# Editing an antibody Fv against a Sphingomonas head decoration protein

The target was a head decoration protein from Sphingomonas: MALTPTPYGNNPFQPGVAQDVFIPDQLIADPRLILTHGQRTITGGAYYKRGTVLGRITASNKLTIATAAANDGSQTPVEILADDVDATAGDVNGGTYGGGEFNANAVILGAGITLAAARDALAANRIFLRTPVSAADPT

The starting binder was an antibody Fv with heavy and light variable domains: VH: QVQLQQSGAELVKPGASVKLSCKASGYTLTDSIINWVRQRPEQGLEWIGWILLDEGITQYNEKFKGKATLTTDTSSSTAYMQLSRLTSEDSAVYFCARDRFDKILDYWGQGTLVTVSA VL: DIVMTQSPATLSVTPGDRVSLSCRASQSIFNDLHWYQQKSHESPRLLIKYASESMSGIPSRFSGSGSGSDFTLSINSVEPEDVGVYYCQNADGKPFTFGAGTKLELK

The predicted pose of the binder on its target:
């Protein structure tokens, strides 16, 4: 008889609740110390997924995906998008993370933004990208 | 109980340096940020900078670069601020304040009075 | 730097008065605005975070409102122990900046 626990992504009982698929979210590294902003304007004409690293456009104070080629201020990472937003038809309000500890492997970087550059820039806003702790030490 | 215990008052001459301390206790300190704020007589509050207590990562108000240097001693859970080349304009109360990654200064030390006098 | 402008500079009140303290930012800071109270010879005390969220243990007579660049701290019935200076803080820009304060005093 197998003793291995069944992996869980299913709940056999959901009385009165549609299964929102609860897939363990790897973006947040420490849920106790998180700053969330709910009053951000997201621009850029695209669909953006949760975990997108955002820059701020200086002239308008709006956020969009940070890219290295930008020259309007948004080339510098400042916050992380908290939920998927659809800005394809115009600017939308979206929530962001403005502080805390986050999984470096789960963020979404715009064109030309390296993880090292994002880590450095986000740290200025108290957003610290961490890597998972290794269970083994080869040395 | 959260405590930020700051070092005692300093009376120094112009041109001197001083090193102020802020010892943190009563909470989980490994991911703690300490901010430093200056309050000059009859004036408001000025943010100097912050330091991540565990790793020593810092950010400075540009106005205080070259004036203030922030360091930590993680074994004693203490943040330090060195102020260099003091003038009478640097006479103030200097506060340290806790920041739990949320840009909120939710607990403040008692302040350290620095008096620069010839 | 984002300039925070507080008005009035001094507010003379009678206990029981309803008062409002104004704070204006030189550009939008979303709701990244905090209010502090500093009584004579004390450290600042955080009252309201993120424009409107009261800290635990703060009397219910204190409330905050506003977003963008215009913010208000309200005290719906001033008590004698509320005497002190009230500071607003920009927490959006770099550097953090404070207003010059509003001194609340008794007539």
């Amino acid at each position: 008889m197998a003793l291995t626990p069944t992996p869980y992504g299913n709940n056999p009982f959901q009385p009165g609740v549609a299964q929102d698929v609860f897939i363990p979210d790897q973006l947040i590294a420490d849920p106790r110390l998180i700053l969330t902003h709910g009053q951000r304007t997201i621009t850029g004409g695209a669909y953006y997924k949760r975990g997108t690293v955002l820059g701020r456009i200086t002239a308008s104070n709006k956020l969009t995906i940070a890219t290295a080629a930008a020259n309007d201020g948004s080339q510098t990472p400042v916050e992380i998008l908290a939920d998927d937003v659809d800005a394809t038809a115009g600017d939308v309000n979206g929530g962001t993370y403005g502080g805390g500890e986050f999984n470096a492997n789960a963020v979404i970087l715009g064109a030309g933004i390296t993880l090292a550059a994002a880590r450095d820039a986000l740290a200025a806003n108290r957003i610290f990208l961490r890597t998972p702790v290794s269970a083994a030490d080869p040395t | 109980q959260v405590q930020l215990q700051q070092s005692g008052a300093e009376l120094v001459k112009p041109g001197a340096s001083v090193k102020l301390s802020c010892k943190a206790s009563g909470y989980t300190l490994t991911d703690s940020i300490i901010n430093w704020v200056r309050q000059r007589p009859e004036q408001g509050l000025e943010w100097i900078g912050w330091i991540l207590l565990d790793e020593g990562i810092t950010q400075y108000n540009e106005k205080f670069k070259g004036k203030a240097t922030l360091t930590t001693d993680t074994s004693s859970s203490t943040a330090y601020m060195q102020l260099s080349r003091l003038t009478s304009e640097d006479s103030a109360v200097y506060f340290c304040a806790r920041d739990r990654f949320d840009k909120i200064l939710d607990y403040w030390g008692q302040g350290t009075l620095v008096t620069v006098s010839a | 730097d984002i300039v925070m402008t507080q008005s009035p500079a001094t507010l003379s009140v009678t206990p029981g008065d309803r008062v409002s303290l104004s704070c204006r930012a030189s550009q939008s800071i979303f709701n990244d605005l905090h209010w502090y109270q500093q009584k004579s010879h004390e450290s600042p005390r955080l009252l309201i975070k993120y424009a409107s969220e009261s800290m635990s243990g703060i009397p219910s007579r204190f409330s905050g409102s506003g977003s963008g660049s215009d913010f208000t701290l309200s005290i719906n019935s001033v008590e004698p122990e509320d005497v002190g200076v009230y500071y607003c803080q920009n927490a959006d820009g770099k550097p953090f900046t404070f207003g010059a304060g509003t001194k609340l005093e008794l007539k």

Residues are numbered sequentially along each chain, not by an antibody scheme. All structures and binding effects described here were predicted by computer, not measured in a laboratory.

In the starting model, the heavy chain gathered around target Arg126 and Phe128. Heavy Ile33 and Trp50 lay against both, heavy Asp99 formed a salt bridge with the arginine, and CDR-H3 also reached target Leu33 and Leu35. The light chain met a more polar patch that included target His37, Arg40, Arg56 and Asn61.

Each step edited the parent sequence, meaning the best design so far, and was compared with it.

## Step 1: Heavy asparagine 35 to valine

Consider heavy asparagine 35 to valine. It made little difference to predicted binding. Asn35 had formed a hydrogen bond with target Arg126, whereas the nonpolar valine only grazed that residue. This suggested that the bond added little net benefit, perhaps because heavy Asp99 already gave the arginine a polar partner. The edit was not kept.

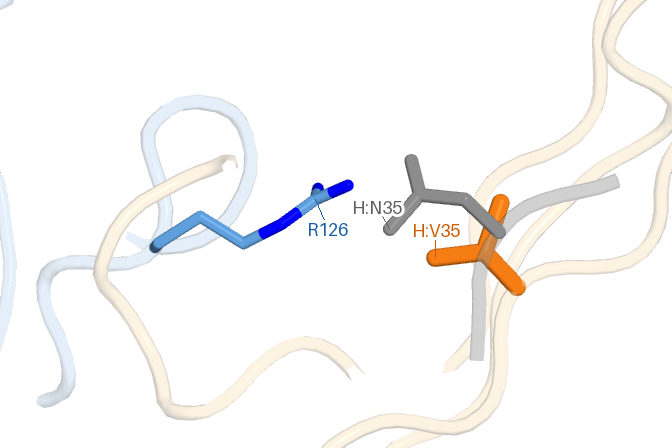
Heavy asparagine 35 to valine beside target Arg126, with the old side chain in gray, the new one in orange and the target in blue. Here and below, any dashes link polar atoms that lie close in one sampled model; the description keeps to bonds found in a majority of the models.

## Step 2: Light phenylalanine 30 to glutamate

When it came to light phenylalanine 30 to glutamate, predicted binding got worse. The ring had rested against target Arg40 and Asn61. An acid near an arginine might seem attractive, but the variant could not be placed reliably on the target, so its contacts were unknown. Losing the ring's broad surface was one possible cause. The parent sequence stayed as it was.

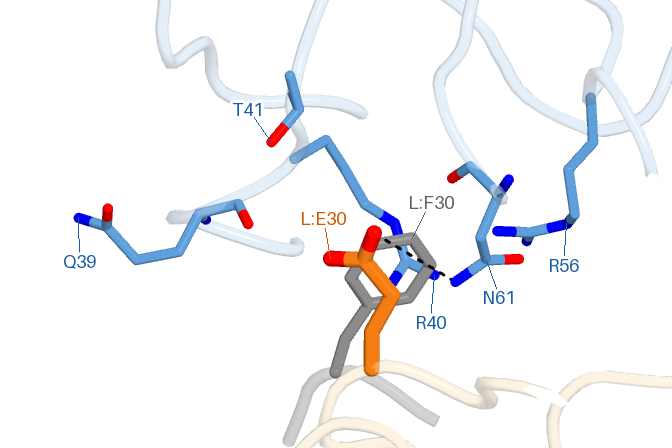
Light phenylalanine 30 to glutamate, with target Gln39, Arg40, Arg56 and Asn61.

## Step 3: Light phenylalanine 30 to tyrosine

For the light phenylalanine 30 to tyrosine variant, the computed strength of binding grew. Tyrosine preserved the packing against target Arg40 and Asn61, reached target Gln39, and formed a hydrogen bond with the Asn61 backbone. It probably suited this polar patch because it kept the aromatic ring while adding a hydroxyl group. Light Tyr30 entered the parent sequence.

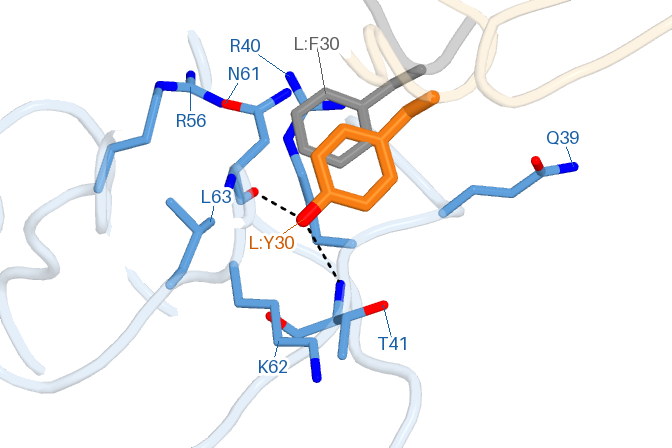
Light phenylalanine 30 to tyrosine among target residues including Gln39, Arg40 and Asn61.

## Step 4: Light tyrosine 30 to valine and aspartate 32 to lysine

Changing light tyrosine 30 to valine and light aspartate 32 to lysine brought a large loss in predicted complex formation. Tyr30 had covered target Gln39, Arg40 and Asn61, while Asp32 had made a hydrogen bond with target His37 and a salt bridge with Arg40.

No dependable model of the new complex emerged. Valine was plausibly too small to replace the ring, and lysine may have been repelled by target Arg40, but the two effects could not be separated. Both edits were dropped.

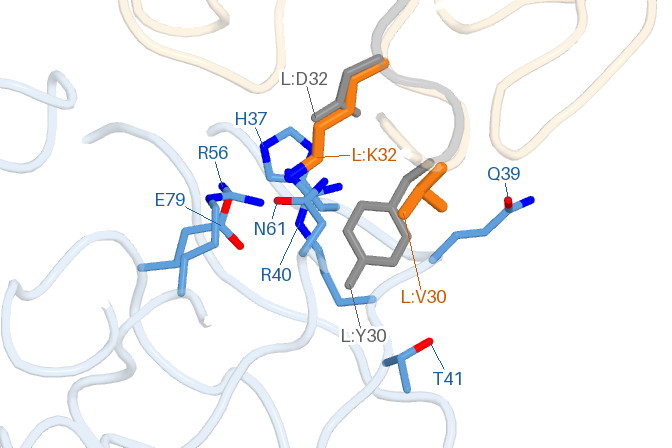
Light tyrosine 30 to valine and aspartate 32 to lysine, overlaid on the parent's pose near target His37, Gln39, Arg40 and Asn61.

## Step 5: Light aspartate 92 to leucine and phenylalanine 96 to glutamate

Take light aspartate 92 to leucine together with light phenylalanine 96 to glutamate. The pair greatly helped predicted binding. Asp92 had formed salt bridges with target Arg40 and Arg56, but had also sat near the negative charge of target Glu79. Leucine gave up these interactions and lay against Arg56. At light position 96, glutamate replaced the ring's packing against target Arg126 with a salt bridge.

Elsewhere, heavy Lys103 lost a hydrogen bond to the backbone of target Gly98. Reduced repulsion and the new charge pair may have outweighed the losses, although neither edit was tested alone. Both were carried forward.

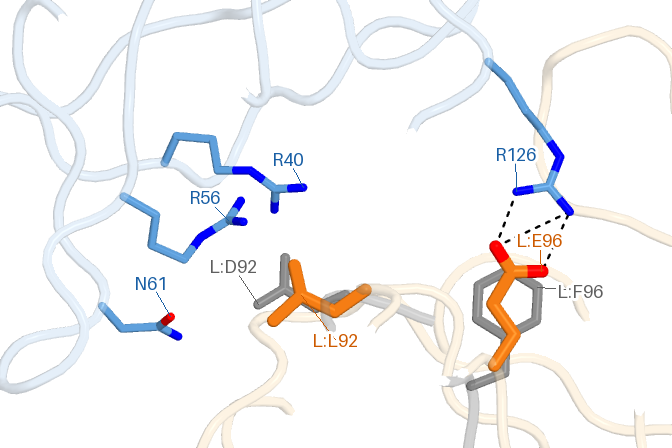
Light aspartate 92 to leucine and phenylalanine 96 to glutamate, with target Arg40, Arg56, Asn61 and Arg126.

## Step 6: Heavy isoleucine 33 to leucine and arginine 100 to tyrosine

With heavy isoleucine 33 to leucine and heavy arginine 100 to tyrosine, modelled binding got worse. Leucine touched target Arg126 and Phe128, as isoleucine had. Tyrosine, however, only brushed target Leu33, against which the arginine had packed, and light Asn31 lost contact with target Gln39. Looser packing was a plausible cause, though neither edit could be singled out. The parent sequence was retained.

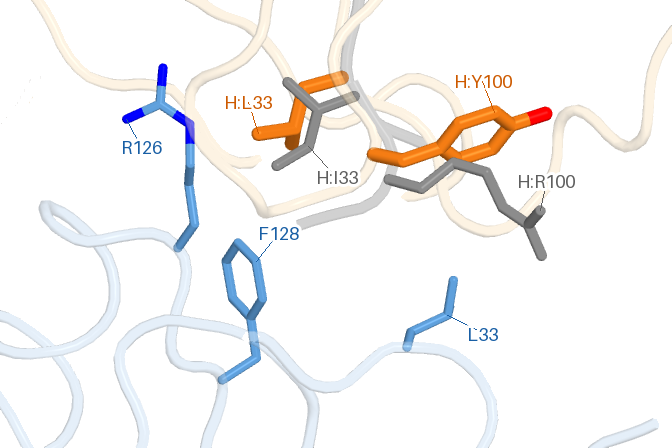
Heavy isoleucine 33 to leucine and arginine 100 to tyrosine, with target Leu33, Arg126 and Phe128.

## Step 7: Light lysine 94 to leucine

For the light lysine 94 to leucine variant, the expected strength of binding stayed about the same. This CDR-L3 lysine had no lasting contact with the target, and leucine only just reached target Ala124. Apparently little was lost or gained, and the parent sequence was left unchanged.

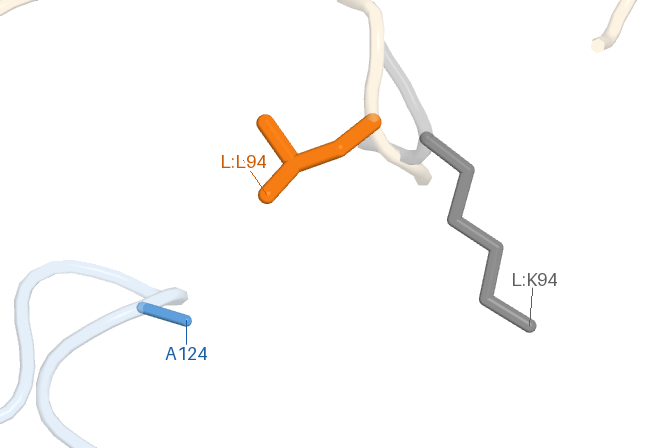
Light lysine 94 to leucine beside target Ala124.

## Step 8: Heavy lysine 103 to glutamate and light lysine 94 to leucine

Pairing heavy lysine 103 to glutamate with light lysine 94 to leucine led to a loss in predicted complex formation. Heavy Lys103 had lain along target Leu35, Asn125 and Arg126. Glutamate gained a salt bridge with Arg126 but no longer touched the other two, while light Leu94 settled against target Ala124.

Because the leucine alone had been neutral, glutamate was the likelier cause. Lysine's long hydrocarbon stem can supply packing that a shorter acid cannot. The pair was set aside.

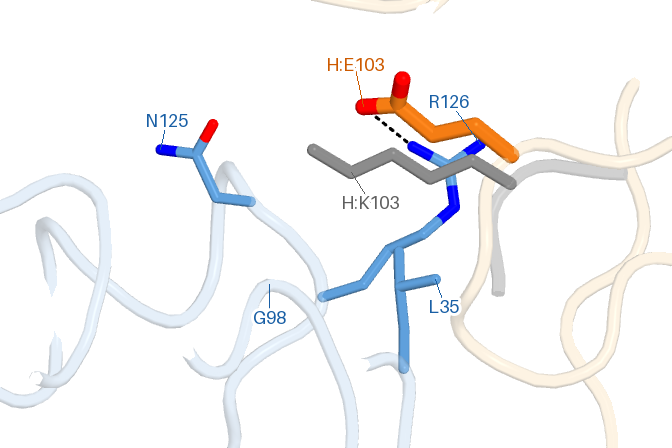
Heavy lysine 103 to glutamate, with target Leu35, Gly98, Asn125 and Arg126.

## Step 9: Heavy leucine 52 to tyrosine and lysine 103 to glutamate

Next came heavy leucine 52 to tyrosine with heavy lysine 103 to glutamate. Together they hurt predicted binding. Tyr52 kept leucine's contact with target Phe128 and added a hydrogen bond to target Glu101. Heavy Glu103 again traded contact with target Leu35 and Asn125 for a salt bridge to Arg126.

Packing also disappeared between heavy Phe101 and target Glu101, and between light Tyr50 and target His37. The new polar bonds seemingly did not repay these losses, and neither edit was kept.

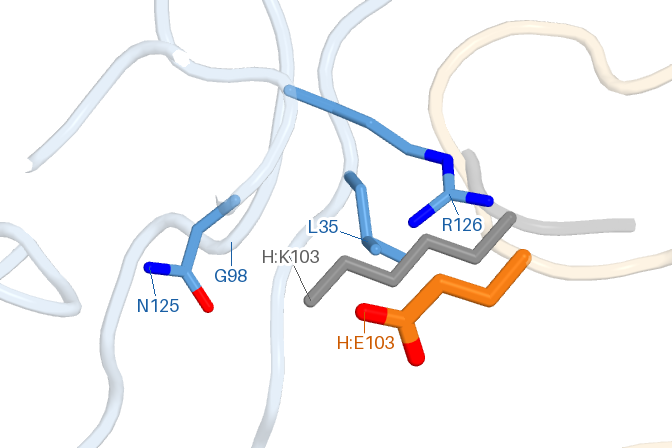
Heavy lysine 103 to glutamate in this variant, near target Leu35, Gly98, Asn125 and Arg126.

## Step 10: Heavy arginine 100 to tyrosine and lysine 103 to glutamate

When heavy arginine 100 to tyrosine accompanied heavy lysine 103 to glutamate, computed binding got worse. Tyrosine lost arginine's contact with target Leu33, and glutamate once more engaged only target Arg126. Light Lys94 gained a hydrogen bond to target Asn125 but came close to the like charge of Arg126. Uncovering target Leu33 and Leu35 may have been the main cost. The parent sequence stood.

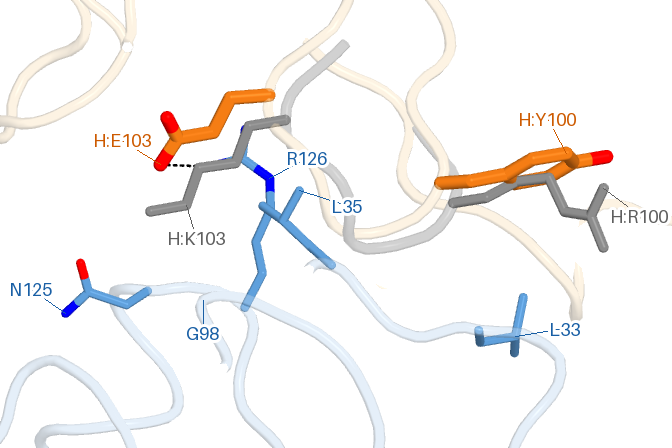
Heavy arginine 100 to tyrosine and lysine 103 to glutamate, with target Leu33, Leu35, Asn125 and Arg126.

## Step 11: Heavy aspartate 31 to leucine and lysine 103 to arginine

For the variant combining heavy aspartate 31 to leucine and heavy lysine 103 to arginine, predicted binding strength shrank. Asp31 had touched target Leu33 and formed a salt bridge with target Arg32, though it lay near the like-charged target Asp30. Leucine rested against Arg32 and Leu33 with neither charge interaction.

Heavy Arg103 made hydrogen bonds with target Asn125, but left Leu35 and brought its positive charge near Arg126. Light Tyr30 and Asn31 also lost contact with target Gln39. Either the missing salt bridge or the poorer fit at heavy position 103 could have been responsible. Both edits were discarded.

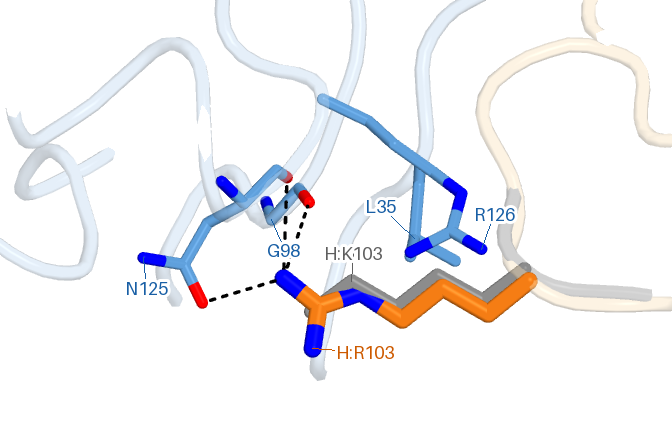
Heavy lysine 103 to arginine, with target Leu35, Gly98, Asn125 and Arg126.

## Step 12: Light alanine 91 to threonine and lysine 94 to leucine

Changing light alanine 91 to threonine and light lysine 94 to leucine produced a gain in predicted complex formation. Neither alanine nor threonine made a persistent target contact. Leucine skimmed target Ala124 where lysine had made no steady contact, and light Asn31 lost its contact with target Gln39.

These contacts did not explain the gain. Since Leu94 alone had been neutral in the same parent sequence, Thr91 appeared to matter, by itself or in combination. Both edits were carried forward.

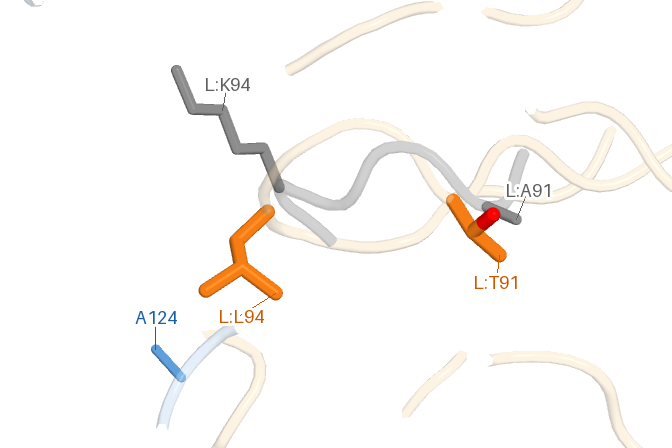
Light alanine 91 to threonine and lysine 94 to leucine, with target Ala124.

## Step 13: Heavy phenylalanine 101 to tyrosine

Consider heavy phenylalanine 101 to tyrosine. It left predicted binding about where it was. Both rings lay against target Leu33, Gly100, Glu101 and Phe128, and tyrosine added a hydrogen bond to Glu101. Meanwhile, heavy Lys103 lost contact with target Asn125, as did light Tyr50 with target His37, which may have offset the new bond. The edit was not adopted.

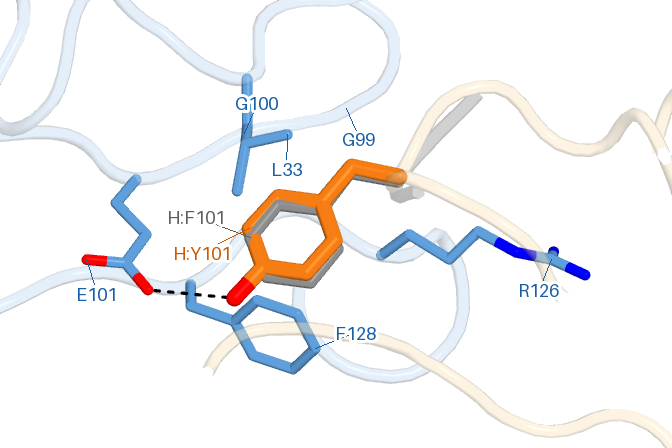
Heavy phenylalanine 101 to tyrosine, with target Leu33, Gly100, Glu101 and Phe128.

## Step 14: Heavy aspartate 99 to serine and arginine 100 to aspartate

As for heavy aspartate 99 to serine with heavy arginine 100 to aspartate, modelled binding got worse. Serine offered target Arg126 only a hydrogen bond in place of packing and a salt bridge. Heavy Asp100 still touched target Leu33, but heavy Ile33 lost contact with target Phe128. The missing salt bridge was a reasonable suspect, although the edits were not tested separately. Neither was kept.

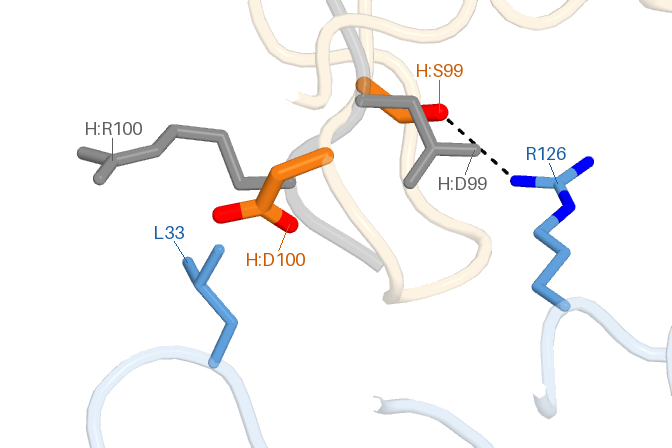
Heavy aspartate 99 to serine and arginine 100 to aspartate, with target Leu33 and Arg126.

## The resulting design

The best design was the parent sequence established in step 12: VH: QVQLQQSGAELVKPGASVKLSCKASGYTLTDSIINWVRQRPEQGLEWIGWILLDEGITQYNEKFKGKATLTTDTSSSTAYMQLSRLTSEDSAVYFCARDRFDKILDYWGQGTLVTVSA VL: DIVMTQSPATLSVTPGDRVSLSCRASQSIYNDLHWYQQKSHESPRLLIKYASESMSGIPSRFSGSGSGSDFTLSINSVEPEDVGVYYCQNTLGLPETFGAGTKLELK

It was predicted to bind far better than the start. All its edits lay in the light chain: phenylalanine 30 to tyrosine, alanine 91 to threonine, aspartate 92 to leucine, lysine 94 to leucine and phenylalanine 96 to glutamate.

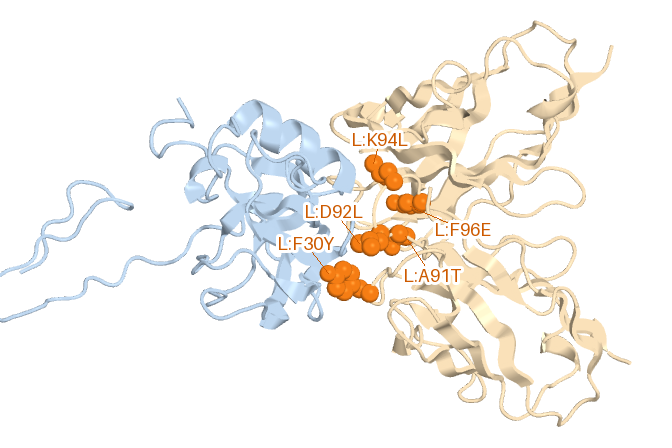
The whole final complex, with the target in pale blue, the binder in pale orange and the side chains that differ from the start as orange spheres.

## What this target wants from a binder

The predictions favored acids at heavy 99 and light 96 to pair with target Arg126. Beside them, hydrophobic heavy Ile33, Trp50, Leu52, Ile57 and Phe101 surrounded target Phe128. Heavy Glu55 and light Asp32 supplied further salt bridges, to target Arg130 and Arg40 respectively, and the long side chains of heavy Arg100 and Lys103 covered target Leu33 and Leu35.

On the light chain, the predictions preferred tyrosine at position 30, where it could both pack and bond to the backbone of target Asn61. Light Leu92 was favored together with Glu96, and Thr91 together with Leu94.

The computed results argued against removing the ring at light 30, reversing the charge at light 32, removing the acid at heavy 99, or replacing heavy Arg100 or Lys103, although most of that evidence came from paired edits. An added hydrogen bond or salt bridge often brought no predicted benefit when neighboring packing was lost.